# Fitting a minibinder to citrate lyase holo-[acyl-carrier protein] synthase

How can a small protein cover an oily patch that is ringed with charges? That was the problem posed by this site on bacterial citrate lyase holo-[acyl-carrier protein] synthase, where one helix displayed leucine and isoleucine among glutamates and lysine, beside loops and other helices carrying further charged groups. Every structure and every effect on binding described here was a model's estimate, plausible but never measured.

Target sequence: MMFDTGEIQEIEDILIHKEQRANLQSNLLSKYPNSSLMVFTLNIPGPIKNNPMIEQVFRQGQQSIQQMFLKKQVEMTYTKEINLPSGLDWYVIVTEAPLNLKKWLVTLEEQDALGRLFDLDVLFKKGEQITIVSRQALNHGERPCFICGKSAKICARNRTHTVKEMQKKIEQMVAGPLKGALKNA

Starting binder sequence: MTEAERREKFARDIRDSVEQVLAIYLDDRDKPGMDTKDASDESLAAAALRLLLRQLRRAIEAFLRS

The two are predicted to dock like this:
């Protein structure tokens, strides 16, 4: 099963990973102050944040994002990947306007077979302040919960679904896409 | 670096640490997914405080070296 292998992460491991992400975001936007930063992570419930199957989901997401950039003729000025037991992150600097970039990434989240697992943030520097482009800035609704279709944020806050329920749904979602990838391995 | 610049940098480091840790603590994105042995609201708050204390310690050490 997809969540049976990998290093168990503690709460502190996750918070340290988030600290590293925040620091890297700040450093990149200081270095590229007139660019947009995309940060790709996965919505993975439970203490296993990385293993070979989770990495395959991440690689398919990277491929989808790269194909989108190719079609839009967008150059990736800088890329960096973090691959740790605490999670997988991909940082991409582009010169595209942040609202346009966010529109494309939300469309990708909605259209890709695994897109409900993707977390695609767009950040940019507005003066001295780092700003995250919201779905509300695009008149989009909140990210839907992949269990019930309601607000993912509210479901997370209220703990509406158990970790096991969320993990089982993810296993169902990946069975088609990863089955093809595993068959070719 | 002048004494005034050192004091200003230290003040910024403290403010930035508090703001960053609060943003991490208040992020709902992974809260239902933090299913560890010690996963609770108290565990999360304690871990966030430990993170903040490490950042403050780093800021103090950087100030003393400057």

The 66-residue binder met the site with two helices and their connecting loop. Its I24, L44 and L51 lay against target L15, while its D27 paired with target K18 and its R58 with target E19. Each candidate was made from, and compared with, the best design so far, called the template.

## 1. Position 28

The first candidate changed D to S at position 28, in the binder's first helix, and predicted binding was stronger. The aspartate had made no consistent contact with the target, whereas the serine formed a hydrogen bond with target K18. In the loop, binder M34 also settled against target M166.

Binder D27 already offered K18 a negative charge, so a small neutral hydroxyl may have suited the next position better than another carboxylate. This candidate became the template.

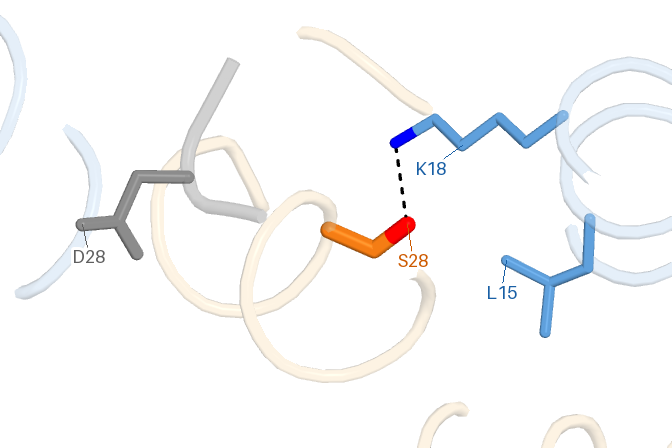
D to S at position 28 near target L15 and K18, with the old binder overlaid on the new pose, the old side chain gray, the new one orange and target residues blue. These views use one predicted model apiece and draw its polar contacts as dashes; the text counts only contacts that most of the models share.

## 2. Positions 48 and 54

Two substitutions in the second helix, A to L at position 48 and R to M at position 54, lowered predicted affinity. Leucine rested on target L15, which alanine had only grazed. Binder R54, although paired with target E12 in the starting design, merely brushed target I16 in this template, and methionine found no lasting partner.

Elsewhere, binder I24 lost L15, binder P32 left target A156 and R159, and binder D27 approached the like charge of target D121. The added leucine may have crowded an existing contact, but the effects of the two substitutions could not be separated. Neither was kept.

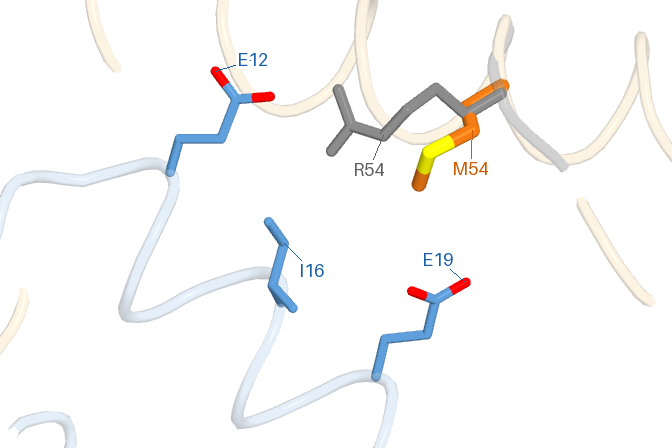
R to M at position 54, with target E12, I16 and E19.

## 3. Position 54

With R to K at position 54, predicted binding was essentially unchanged. Lysine retained the positive charge and skimmed target I16 much as arginine had, although binder T36 lost its contact with target E10. Arginine's guanidinium group apparently offered nothing special here, and the template stayed as it was.

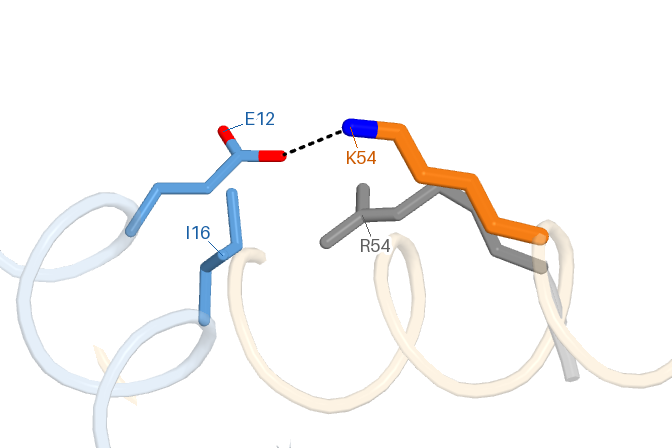
R to K at position 54, with target E12 and I16.

## 4. Position 55

Changing Q to E at position 55, in the second helix, gave a candidate predicted to bind worse. Glutamine had hydrogen-bonded to target E19. Glutamate still lay against that residue, but now set one negative charge beside another. Binder P32 also came away from target A156 and R159, and binder M34 from target N43.

The two side chains are almost the same shape, so the likely cause was chemical: an amide can donate a hydrogen bond to a carboxylate, while another carboxylate repels it. Q55 was retained.

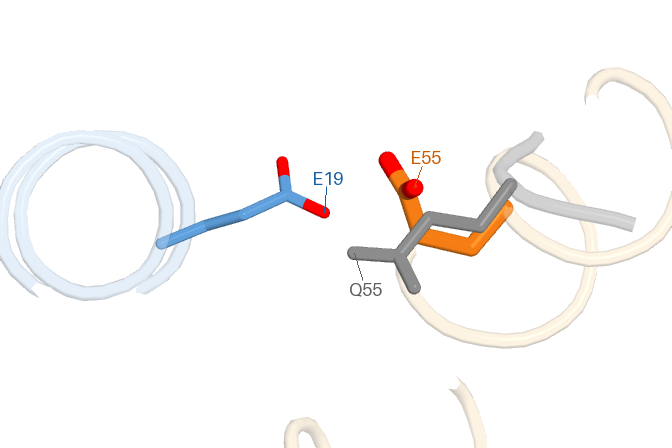
Q to E at position 55, with target E19.

## 5. Position 51

Predicted affinity fell sharply after L to S at position 51, in the second helix. Leucine had covered target L15 and lain along target E19, whereas serine scarcely reached E19 and left L15 altogether. Binder I24 lost L15 as well, and binder M34 and T36 lost target I44 and E10, respectively.

A short polar side chain probably could not fill leucine's place in this nonpolar cluster. The substitution was dropped.

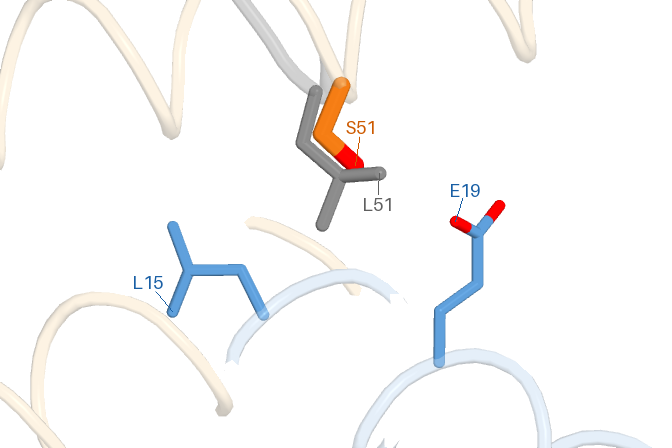
L to S at position 51, with target L15 and E19.

## 6. Positions 27 and 58

The candidate combining D to Y at position 27, in the first helix, with R to A at position 58, in the second, was less likely to bind, by the model. Binder D27 had formed a salt bridge with target K18, and binder R58 with target E19. Neither replacement held a regular contact.

A new backbone hydrogen bond from binder G33 to target K49 came alongside losses at binder I24 and P32. Removing complementary charges was a reasonable explanation, though the share due to each remained unknown. The template kept both charged residues.

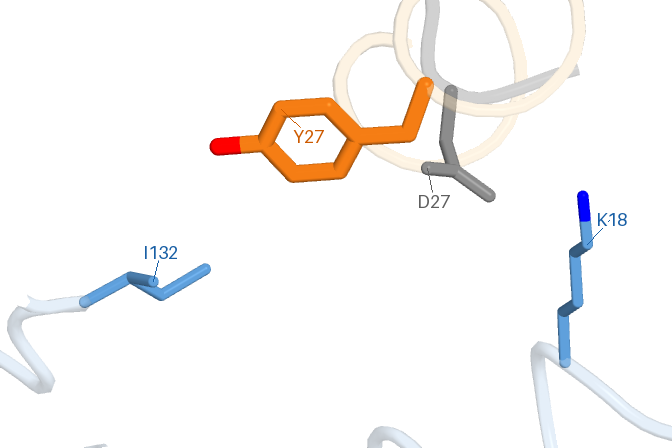
D to Y at position 27, with target K18 and I132.

## 7. Position 54

R to N at position 54 left predicted affinity about level. The shorter, neutral asparagine gave up arginine's glancing touch on target I16 and made no stable contact of its own.

Since both lysine and asparagine were tolerated, this position seemed to need neither length nor charge. That cast some suspicion on the leucine at position 48 in candidate 2, although methionine was never tested alone. The template did not change.

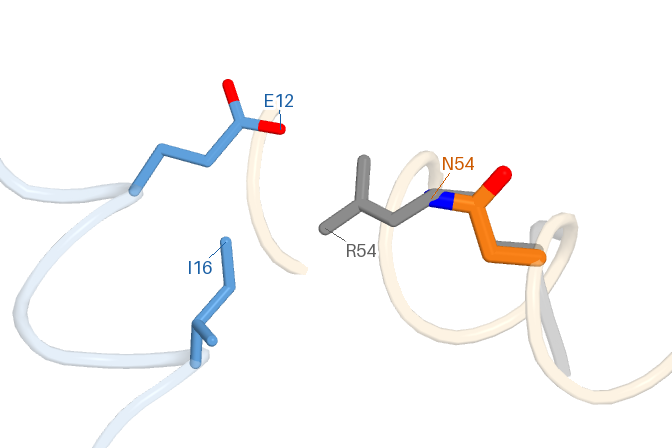
R to N at position 54, with target E12 and I16.

## 8. Position 51

L to A at position 51 made predicted binding much weaker. Like serine, alanine lost target L15 and hardly met target E19. Binder Q55 also lost its hydrogen bond to E19, and binder M34 parted from target I44.

Alanine is nonpolar and favors helices, so serine's polarity alone was unlikely to explain the earlier result. What both lacked was leucine's reach. L51 stayed in the template.

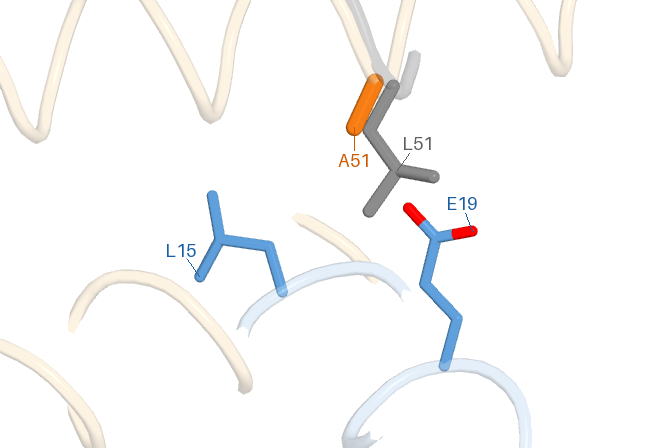
L to A at position 51, with target L15 and E19.

## 9. Position 24

After I to E at position 24, in the first helix, the binder was predicted to bind far worse. Isoleucine had nestled among target L15, K18 and E19. Glutamate stayed against K18 and E19 but lost L15, and it formed no salt bridge with the lysine. Farther away, binder D41 lost its pairing with target R159, and the loop lost contacts with target K49 and E10.

Despite its charged neighbors, this position appeared to need a hydrocarbon surface facing L15. Isoleucine was kept.

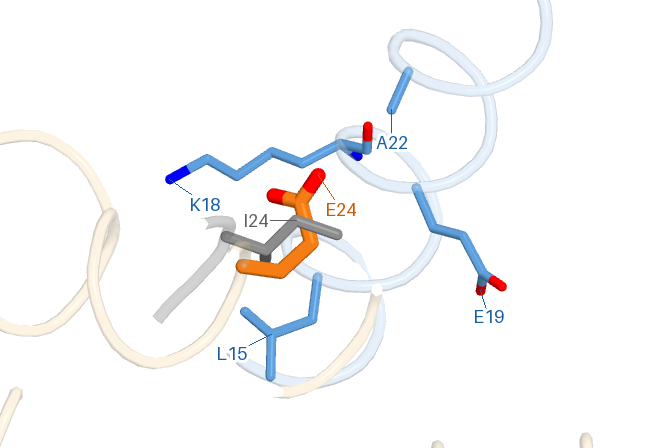
I to E at position 24, with target L15, K18, E19 and A22.

## 10. Positions 32 and 51

P to Q at position 32, in the loop, together with L to Y at position 51, caused a large drop in predicted affinity. Proline had rested on target A156, R157 and R159, while glutamine lay against target C145, F146, A152 and A156. Tyrosine touched target I16 and hydrogen-bonded to E19, but did not cover L15, which binder I24 also lost.

The backbone hydrogen bond to target G46 passed from binder G33 to D35, suggesting a rearranged loop. Either the loss of proline's rigidity or the uncovering of L15 could have outweighed the new contacts. Both substitutions were discarded.

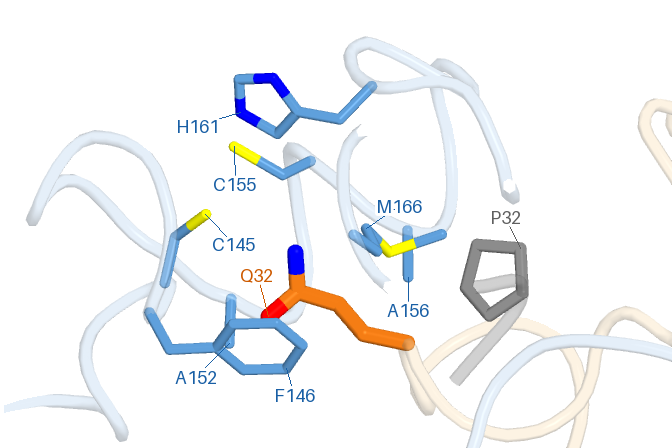
P to Q at position 32, with the old binder overlaid on the new pose and target residues including C145, F146, A152 and A156.

## 11. Positions 40 and 47

The next candidate carried S to Y at position 40, in the loop, and A to Y at position 47, in the second helix, and the model judged it much less likely to bind. Position 40 had no persistent target contact before or after. Binder A47 had lightly touched target I11 and L15, whereas the tyrosine pressed on target E12 and L15.

The whole binder shifted, with its I24 leaving L15, its P32 leaving target A156 and R159, and its D27 nearing the negative charge of target D119. The ring at position 47 may have acted as a wedge, though it was not tested alone. The template was retained.

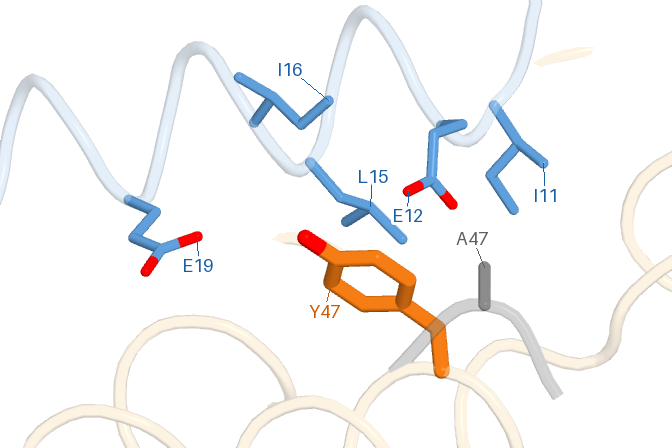
A to Y at position 47, with target I11, E12, L15, I16 and E19.

## 12. Positions 34 and 35

With two loop substitutions, M to E at position 34 and D to S at position 35, predicted affinity rose. Methionine had lain against target N43, I44, P45 and M166. Aspartate had touched target I14 and paired with K18, and both residues had made backbone hydrogen bonds to target K49.

Now binder E34 took over I14 and the K18 salt bridge, while S35 only grazed target I11. Binder P32 exchanged target R159 for M166, binder T36 moved from target I11 to P47, and binder R29 met target R157.

The acidic group had in effect moved one position along the loop, where a longer side chain may have reached K18 more comfortably. The gain belonged to the pair, and this candidate became the template.

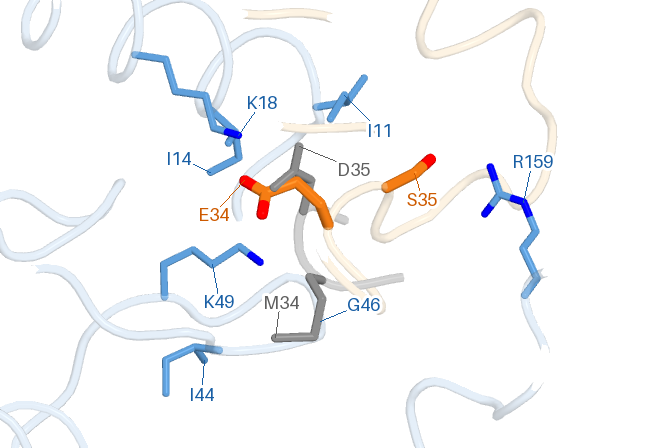
M to E at position 34 and D to S at position 35, with target residues including I11, I14, K18 and K49.

## 13. Positions 31 and 36

Predicted binding was far weaker with K to F at position 31 and T to V at position 36, both in the loop. Lysine had formed a salt bridge with target D119, while phenylalanine just brushed target A156. Threonine had sat against target G46 and P47, and valine made no sustained contact.

Binder G33 lost its backbone hydrogen bond to G46, and binder P32 lost target M166, although binder R54 gained a salt bridge with target E19. The loop may have depended on the lysine's charge, the threonine's hydroxyl or both. Neither substitution was carried forward.

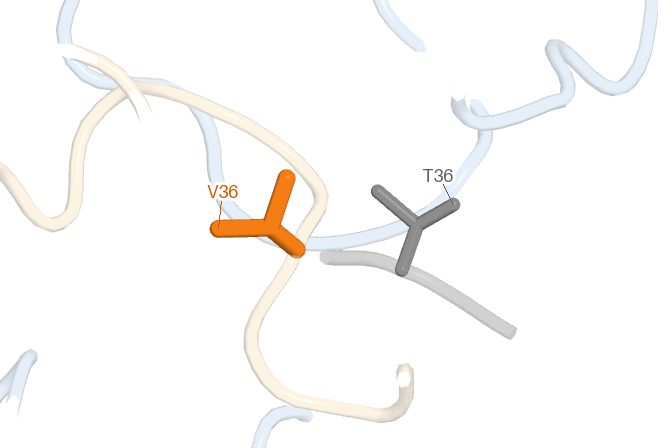
T to V at position 36, with the old binder overlaid on the new pose and no target residue near enough to be drawn.

## 14. Position 24

I to R at position 24 sent predicted affinity steeply down. Arginine, like glutamate before it, remained against target K18 and E19 but abandoned L15. Binder Q20 lost target A22 and N23, and binder S28 lost its hydrogen bond to K18.

Opposite charges had now given similar results, which pointed to the missing nonpolar contact as the common cause. The template kept I24.

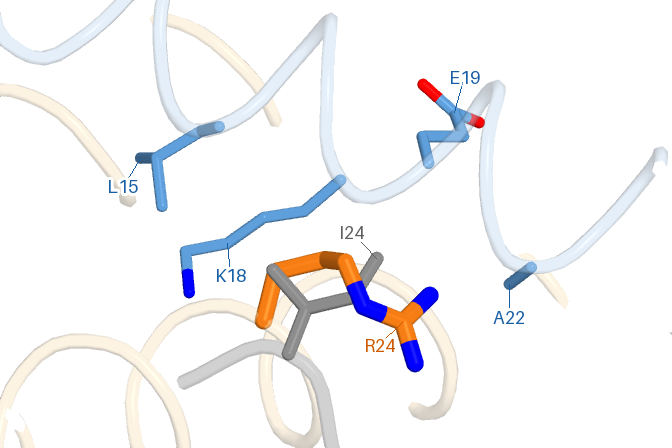
I to R at position 24, with target L15, K18, E19 and A22.

## 15. Position 43

For S to Q at position 43, in the second helix, the model predicted much the same binding. Both side chains made only marginal contact with target I11, and binder P32 picked up target A152 without evident benefit. This position seemed peripheral, and the template stood.

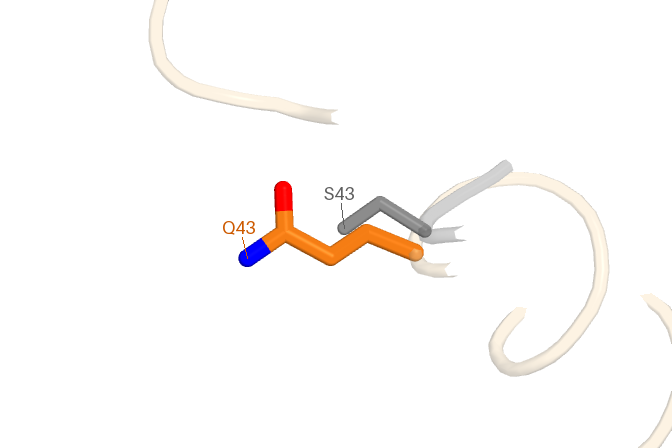
S to Q at position 43, with no target residue near enough to be drawn.

## The final design and what the target wants

Candidate 12 was the best overall, carrying D to S at position 28, M to E at position 34 and D to S at position 35. It was predicted to bind far better than the starting design, with a confidently modelled interface.

Final binder sequence: MTEAERREKFARDIRDSVEQVLAIYLDSRDKPGESTKDASDESLAAAALRLLLRQLRRAIEAFLRS

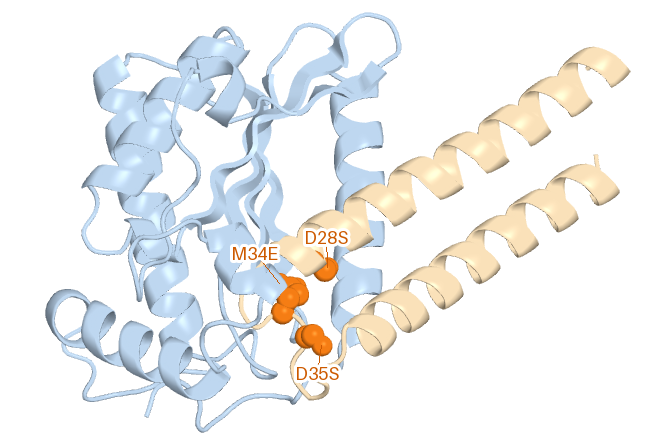
The final complex, with the target pale blue, the binder pale orange and the side chains that differ from the start as orange spheres.

Above all, the predictions favored covering target L15 with branched, nonpolar side chains at binder positions 24 and 51. Charge at 24 and small residues at 51 were costly. Bulk at binder positions 47 and 48 was also suspect, though tried only alongside other substitutions.

Around that center, the model favored complementary polar groups: binder D27, S28 and E34 (with S35 beside it) for target K18, and binder Q55 and R58 for target E19, with no acid at position 55. The favored loop kept binder K31 paired with target D119, P32 on target A156 and M166, G33 bonded to the backbone of target G46, and T36 against target P47, although their separate contributions were not established. Binder positions 43 and 54 tolerated the polar alternatives tried. New contacts that came at the expense of the packing on target L15 were consistently disfavored.